The target is the spore germination protein GerPD from Sporosarcina, possibly a single domain of it.

Target sequence: MSNTTRPGRNDAPICELLMNLPPLTALTEVVVDGIPFAVTSFININSDTNLAYFLSTVGTTLIVDCDSLSQVSF

Starting nanobody, numbered sequentially along the chain: EVQLQESGGGLVQAGGSLRLSCAASGSISGYSLGGWYRQAPGKQREVVAVIMSDGSTSYVDSVKGRFTISRDNAKNTVYLQMNSLKPEDTAVYYCNVLDDGSDPYEEWGKGTLVTVSS

Computed backbone of the complex, before any changes:
């Protein structure tokens, strides 16, 4: 996978997806370490740290390492 | 820890303007993301506008062309200029600045109330 940026990982296409996704794109769900979270929006991602920011349906900002994401649903 | 204080809300008639300020207790020049959010009674908090460290901005569709987010690093302040206000803009407005090393969860302040009368 030409866009893999982390040692010891088999696949990181979700980090690349988020780095190319327009900020504030509507989403329905993200899966973090196997746990689904209901979200309303992708806020943005910092490509230097791989931290992704989402607005959850309960009003919190969910900040996660994009390497911990296994699914993003629109 | 950076402390944030929202101000500038108030009662305004439809078509009017307000400028919201988000004053930080420390430097914001290194923050990757600043944002304004709003929550109307009984509704979910929504993102309104964000400004990245490179100065690029994004807006939710309902405010495009009417609202402008900006930052002044010398004053450690993020602003939201709100023009052509509508009753549906009535909400408590919150700001945040997010550092790359921040805690993965955040606490919101008390916000500043904007009421737009028809």
């Amino acid at each position: 996978m030409s866009n893999t940026t982390r040692p010891g990982r088999n696949d990181a296409p979700i980090c690349e997806l988020l780095m190319n996704l327009p900020p504030l794109t509507a989403l329905t769900e993200v899966v973090v370490d196997g746990i689904p979270f209901a979200v309303t929006s992708f806020i943005n991602i910092n490509s230097d740290t791989n931290l992704a920011y989402f607005l959850s349906t309960v009003g919190t900002t969910l900040i996660v390492d994009c390497d911990s994401l296994s699914q993003v649903s629109f | 820890e950076v402390q944030l204080q929202e101000s500038g809300g108030g009662l305004v008639q439809a078509g009017g303007s307000l400028r919201l300020s988000c004053a930080a207790s420390g430097s914001i020049s290194g923050y990757s993301l600043g944002g304004w959010y709003r929550q109307a009674p009984g509704k979910q908090r929504e993102v309104v506008a964000v400004i990245m460290s490179d100065g690029s901005t994004s807006y939710v569709d309902s405010v495009k062309g009417r609202f402008t987010i900006s930052r002044d690093n010398a004053k450690n302040t993020v602003y939201l200029q709100m023009n052509s206000l509508k009753p549906e803009d009535t909400a408590v407005y919150y700001c945040n600045v997010l550092d790359d090393g921040s805690d993965p969860y955040e606490e919101w302040g008390k916000g500043t109330l904007v009421t737009v009368s028809s």

All structures and binding effects described here are predicted by computer, and none has been measured in a laboratory.

What does D99G do in the binder's CDR3 loop, where the aspartate only grazes the target's Y53? Computed binding goes up, and this design becomes the running best. The glycine makes no lasting contact at this stage, but the binder's L98 now rests against the target's T61, and its E106 hydrogen bonds to that residue's backbone. In exchange, the binder's Q44 leaves the target's T57, and its D100 leaves the target's N46. Glycine's flexible backbone may let the loop settle differently.

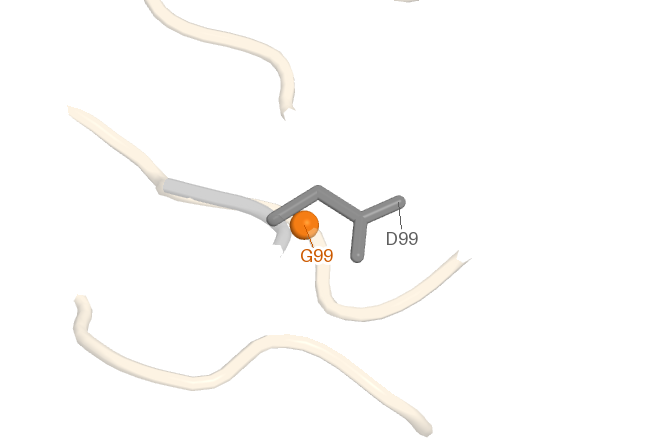
D99G, with the old binder laid onto the new pose, has no target residue near enough to draw; close-ups show the old side chain in gray, the new one in orange and target residues in blue. In every panel, a dashed line is a polar contact in that particular model; only those that persist from model to model count as bonds in the text.

How does S32R fare in the binder's CDR1, where the serine just brushes the target's Y53? Computed binding goes down, so the serine stays. The arginine lies against the target's N46 and hydrogen bonds to it, while the binder's Q44 regains the target's T57. These gains do not explain the decline, though holding a long, flexible side chain in place may carry a cost.

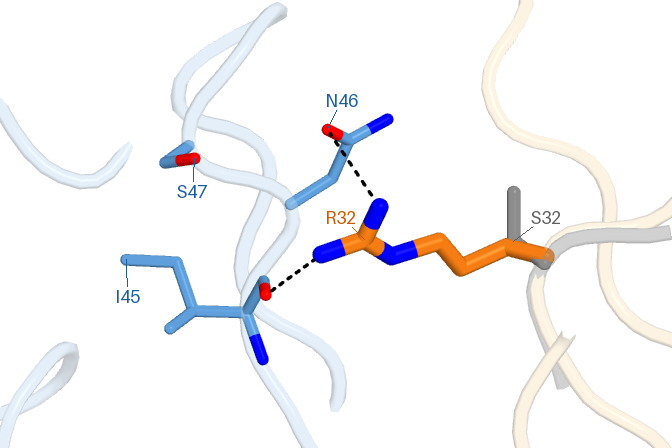
S32R beside the target's I45, N46 and S47, with the old binder laid onto the new pose.

What comes of S32D+N96Y, which replaces that same serine near the target's Y53 and a CDR3 asparagine that hydrogen bonds to the target's T61? Computed binding drops steeply, and both mutations are set aside. The complex cannot be modelled reliably, so there are no new contacts to read. A bulky tyrosine may not fit where the asparagine sat, but this step alone cannot separate the two mutations.

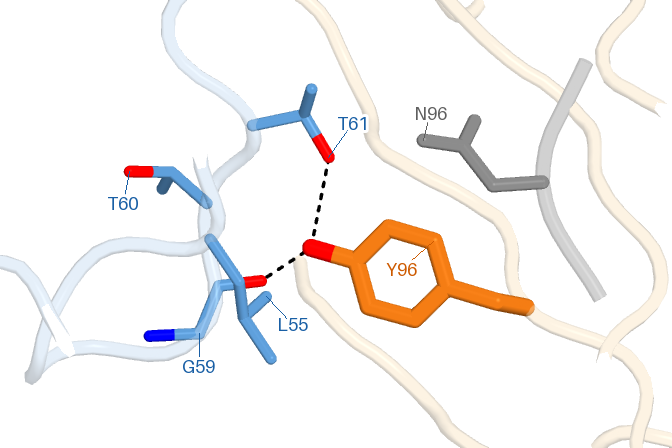
N96Y with the target's L55, G59, T60 and T61.

What is the effect of S58T, which adds a methyl group to a CDR2 serine lying against the target's P23? It sends computed binding down, and the running best is unchanged. The threonine touches both P23 and L24 in this target loop, and the binder's V47 reaches the target's I43 and L55. The added contacts leave the result unexplained.

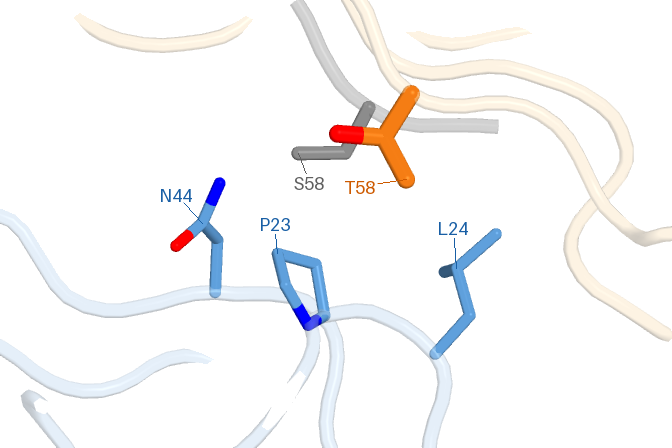
S58T near the target's P23, L24 and N44.

What about S32D+D103N, which changes the binder's serine at the edge of the target's Y53 and a CDR3 aspartate with no lasting target contact? Computed binding goes up, and both mutations join D99G in the running best. The binder's D32 nestles against the target's N46 and Y53 and hydrogen bonds to each, as suits a carboxylate facing amide and hydroxyl donors. The binder's N103 makes no lasting contact. The new bonds are a plausible source of the gain, but neither mutation is tested alone. Since D32 is tolerated here, N96Y looks the likelier cause of the earlier steep drop.

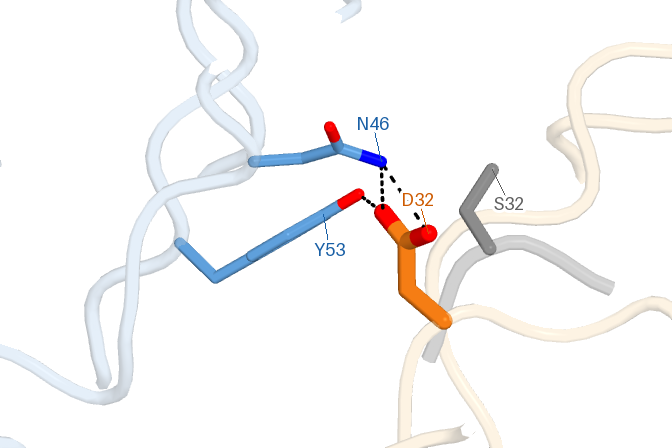
S32D with the target's N46 and Y53.

Where does L98N lead, given that this CDR3 leucine lies against the target's Y53 and T61? Computed binding holds about level, and the leucine is retained. The asparagine gives up the target's Y53, but hydrogen bonds to its T61 and touches both T61 and I63. A polar side chain of similar size seems able to trade one set of contacts for another.

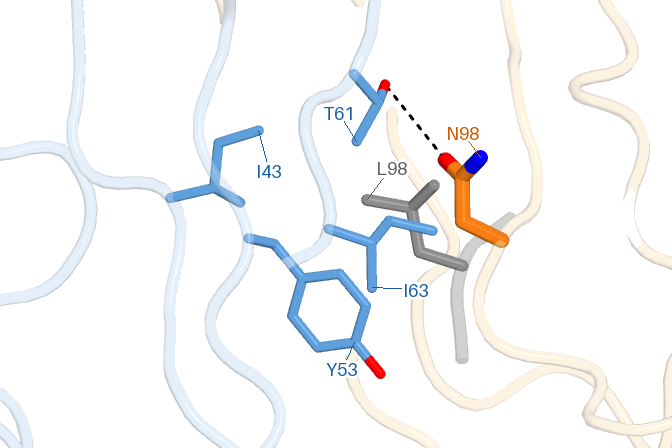
L98N among the target's I43, Y53, T61 and I63.

What follows from L33V, which shortens a CDR1 leucine that touches the target's I43 and Y53? Up goes computed binding, and the valine is carried into the running best. It keeps the contact with the target's Y53 and lets go of I43. The lost contact does not explain the gain, but a compact nonpolar side chain may sit more comfortably beside the aromatic ring.

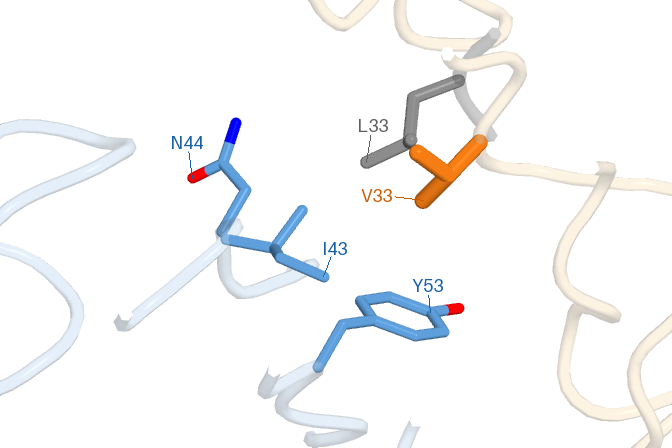
L33V next to the target's I43, N44 and Y53.

How does the complex respond to V33K, a lysine in place of the binder's valine against the target's Y53? Computed binding goes down sharply, and the valine remains. No dependable binding arrangement emerges. A long, charged side chain is probably hard to accommodate by the target's Y53 and I43, where it would have to shed water with no obvious opposite charge to meet.

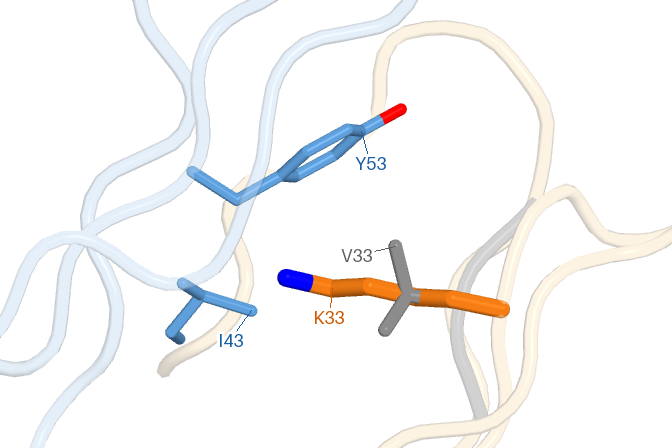
V33K by the target's I43 and Y53, with the variant laid onto the earlier design's pose.

What happens with D32P+L98I, when the binder's aspartate hydrogen bonds to the target's N46 and Y53 and its leucine meets the target's Y53 and T61? The pair takes computed binding far down and is not kept. The proline only skims the target's Y53, and both hydrogen bonds are gone. The isoleucine preserves the leucine's contacts and adds the target's I63. Suspicion falls on the proline, which has no polar side chain and constrains the backbone, although this step does not isolate it.

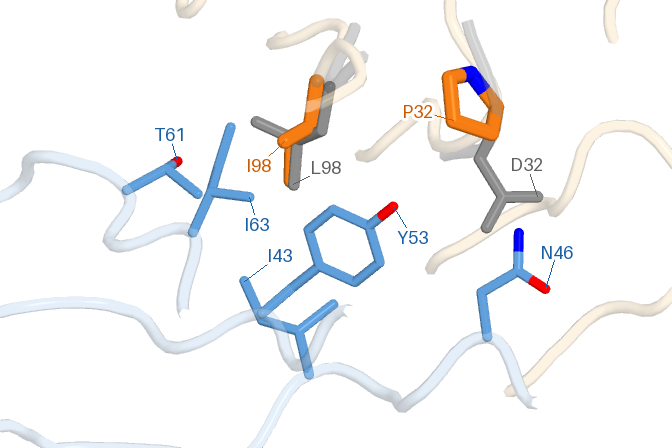
D32P+L98I with the target's I43, N46, Y53, T61 and I63.

What does L98R make of the binder leucine's place against the target's Y53 and T61? There is a large fall in computed binding, so the leucine stays. The binder shifts on the target, leaving the arginine in only faint contact with the target's T61. In CDR1, the binder's D32 loses its close fit with the target's N46 and its hydrogen bond to Y53, and the binder's V33 also comes away from Y53. Arginine is probably too long or too charged for this spot.

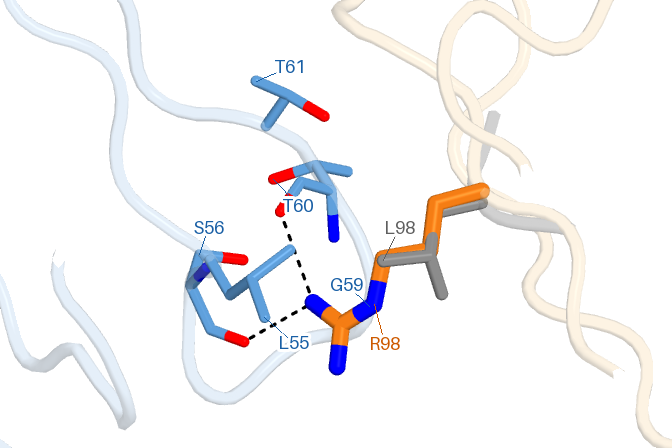
L98R near the target's L55, G59, T60 and T61, with the old binder laid onto the new pose.

And L98I on its own, which moves the branch point of that same side chain by the target's Y53 and T61? Computed binding is essentially unchanged, and the running best keeps its leucine. The isoleucine touches the target's Y53, T61 and I63, and the binder's V47 picks up the target's I43. A residue of the same size evidently serves about as well, which points to D32P as the main cause of the pair's earlier drop.

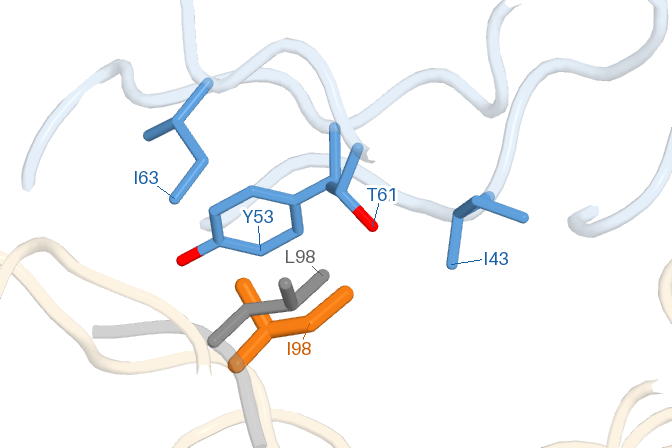
L98I among the target's I43, Y53, T61 and I63.

What results from V33W, which puts an aromatic side chain where the binder's valine meets the target's Y53? Computed binding plunges, and the mutation is discarded. The prediction offers no trustworthy placement of the binder. Tryptophan can stack with tyrosine, but here it probably lacks room, in keeping with valine's advantage over leucine.

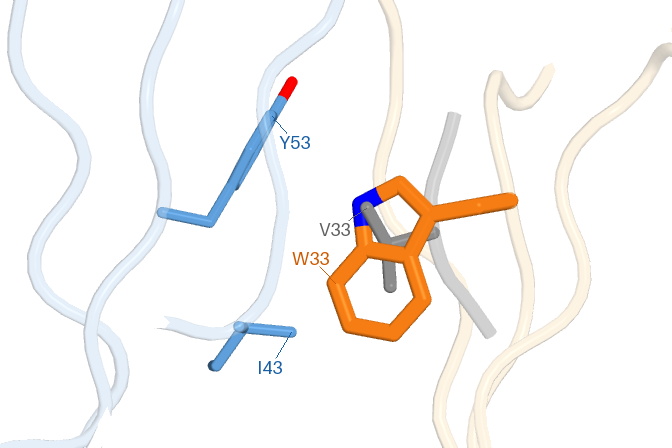
V33W beside the target's I43 and Y53.

How does V33N compare, with a small amide replacing the binder's valine against the target's Y53? Computed binding goes down, though less than with lysine or tryptophan, and valine keeps its place. The asparagine hydrogen bonds to the target's N44 but no longer rests on Y53, and the binder's D32 fits less closely against the target's N46. The new bond apparently does not repay these losses, suggesting that nonpolar character matters here as well as size.

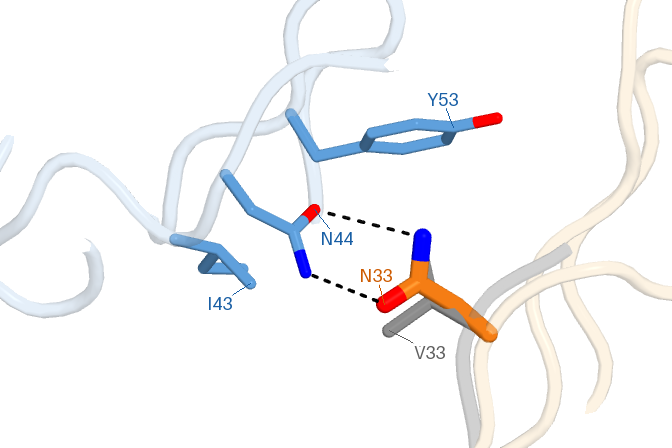
V33N with the target's I43, N44 and Y53.

What difference does D100S make in CDR3, where the aspartate now lightly brushes the target's L51 and Y53? Computed binding stays about the same, and the aspartate is kept. The serine has no lasting contact with the target. This side chain has been marginal since D99G, which probably explains why removing its charge matters so little.

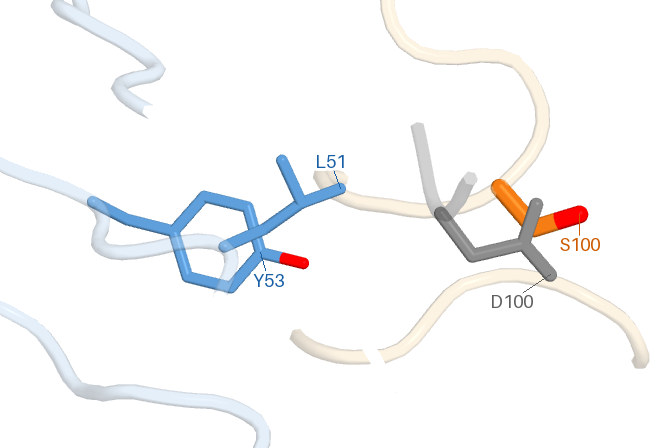
D100S near the target's L51 and Y53.

What is the outcome of L98G, which removes the binder's side chain from beside the target's Y53 and T61? Computed binding goes down a long way, and the running best stands. The binder finds no well-supported position on the target. Glycine likely leaves a gap that leucine, isoleucine and asparagine each fill, and it may also loosen the loop too much.

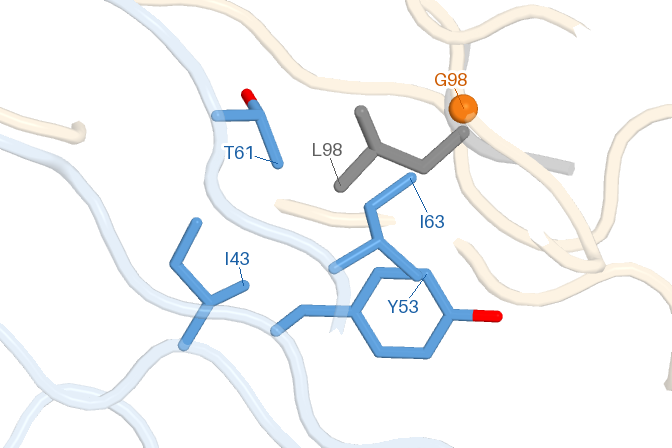
L98G with the target's I43, Y53, T61 and I63.

How does N96F turn out, when the binder's asparagine is by now only in light contact with the target's T61? It brings computed binding down heavily and is left behind. The phenylalanine forms no lasting target contact, while the binder's Y37 loses the target's L55 and its S58 loses the target's L24. Together with N96Y, this suggests that an aromatic ring here disturbs how the surrounding binder surface sits.

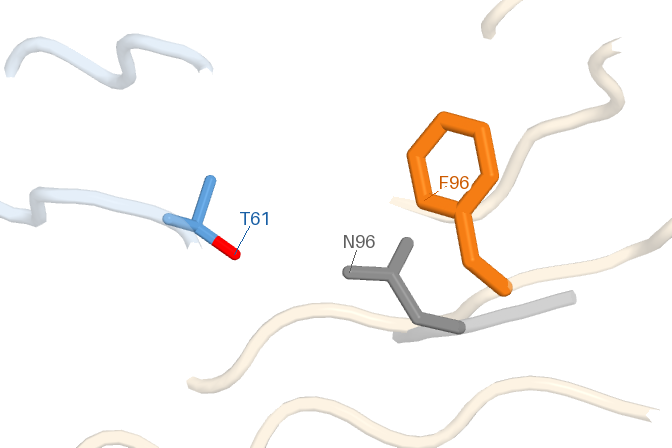
N96F beside the target's T61.

What does D32Y do to the site where the binder's aspartate hydrogen bonds to the target's N46 and Y53? Computed binding hardly moves, and the aspartate stays. The tyrosine lies along the target's I45, N46 and Y53 and hydrogen bonds to the backbone of I45. Broader contact seems to make up for the lost bonds, so a negative charge does not appear essential.

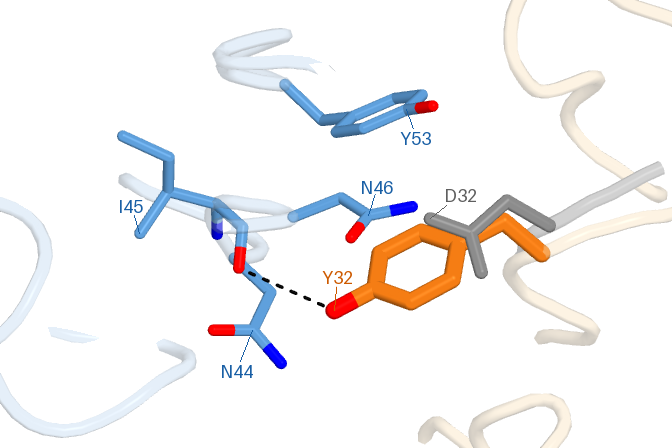
D32Y with the target's N44, I45, N46 and Y53.

The best design overall carries S32D+L33V+D99G+D103N. Its computed binding is far above that of the starting nanobody, and its interface is predicted with confidence.

Final sequence: EVQLQESGGGLVQAGGSLRLSCAASGSISGYDVGGWYRQAPGKQREVVAVIMSDGSTSYVDSVKGRFTISRDNAKNTVYLQMNSLKPEDTAVYYCNVLGDGSNPYEEWGKGTLVTVSS

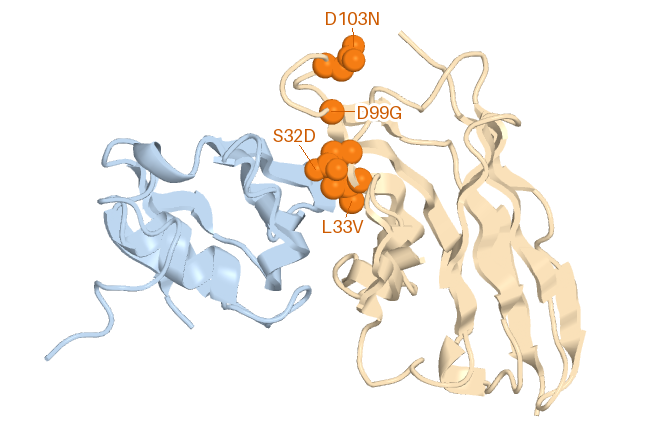
The whole final complex, with the target in pale blue, the binder in pale orange and the side chains that differ from the start as orange spheres.

The predictions favor a binder that gathers around the target's Y53 and its neighboring strands. Binder position 32 does best with a side chain that engages both N46 and Y53 of the target, as aspartate and tyrosine do. Position 33 favors a small nonpolar valine against the target's Y53. Position 98 needs a medium-sized side chain against the target's T61, whether leucine, isoleucine or asparagine. Glycine suits position 99, and in the final model its backbone hydrogen bonds to the target's Y53.

Around this core, the binder's E106, Q44 and R45 hydrogen bond to the backbone of the target's T61, T57 and G59, respectively. The binder's Y37, V47, V50, M52 and S58 together cover the target's P23, L24, I43, N44 and L55. Of these supporting residues only S58 is varied, and serine is preferred to threonine.

The predictions argue against arginine or proline at binder position 32, long, bulky or polar residues at 33, aromatic rings at 96, and arginine or glycine at 98. On this target, they reward a side chain of fitting size and shape more reliably than they reward an extra contact.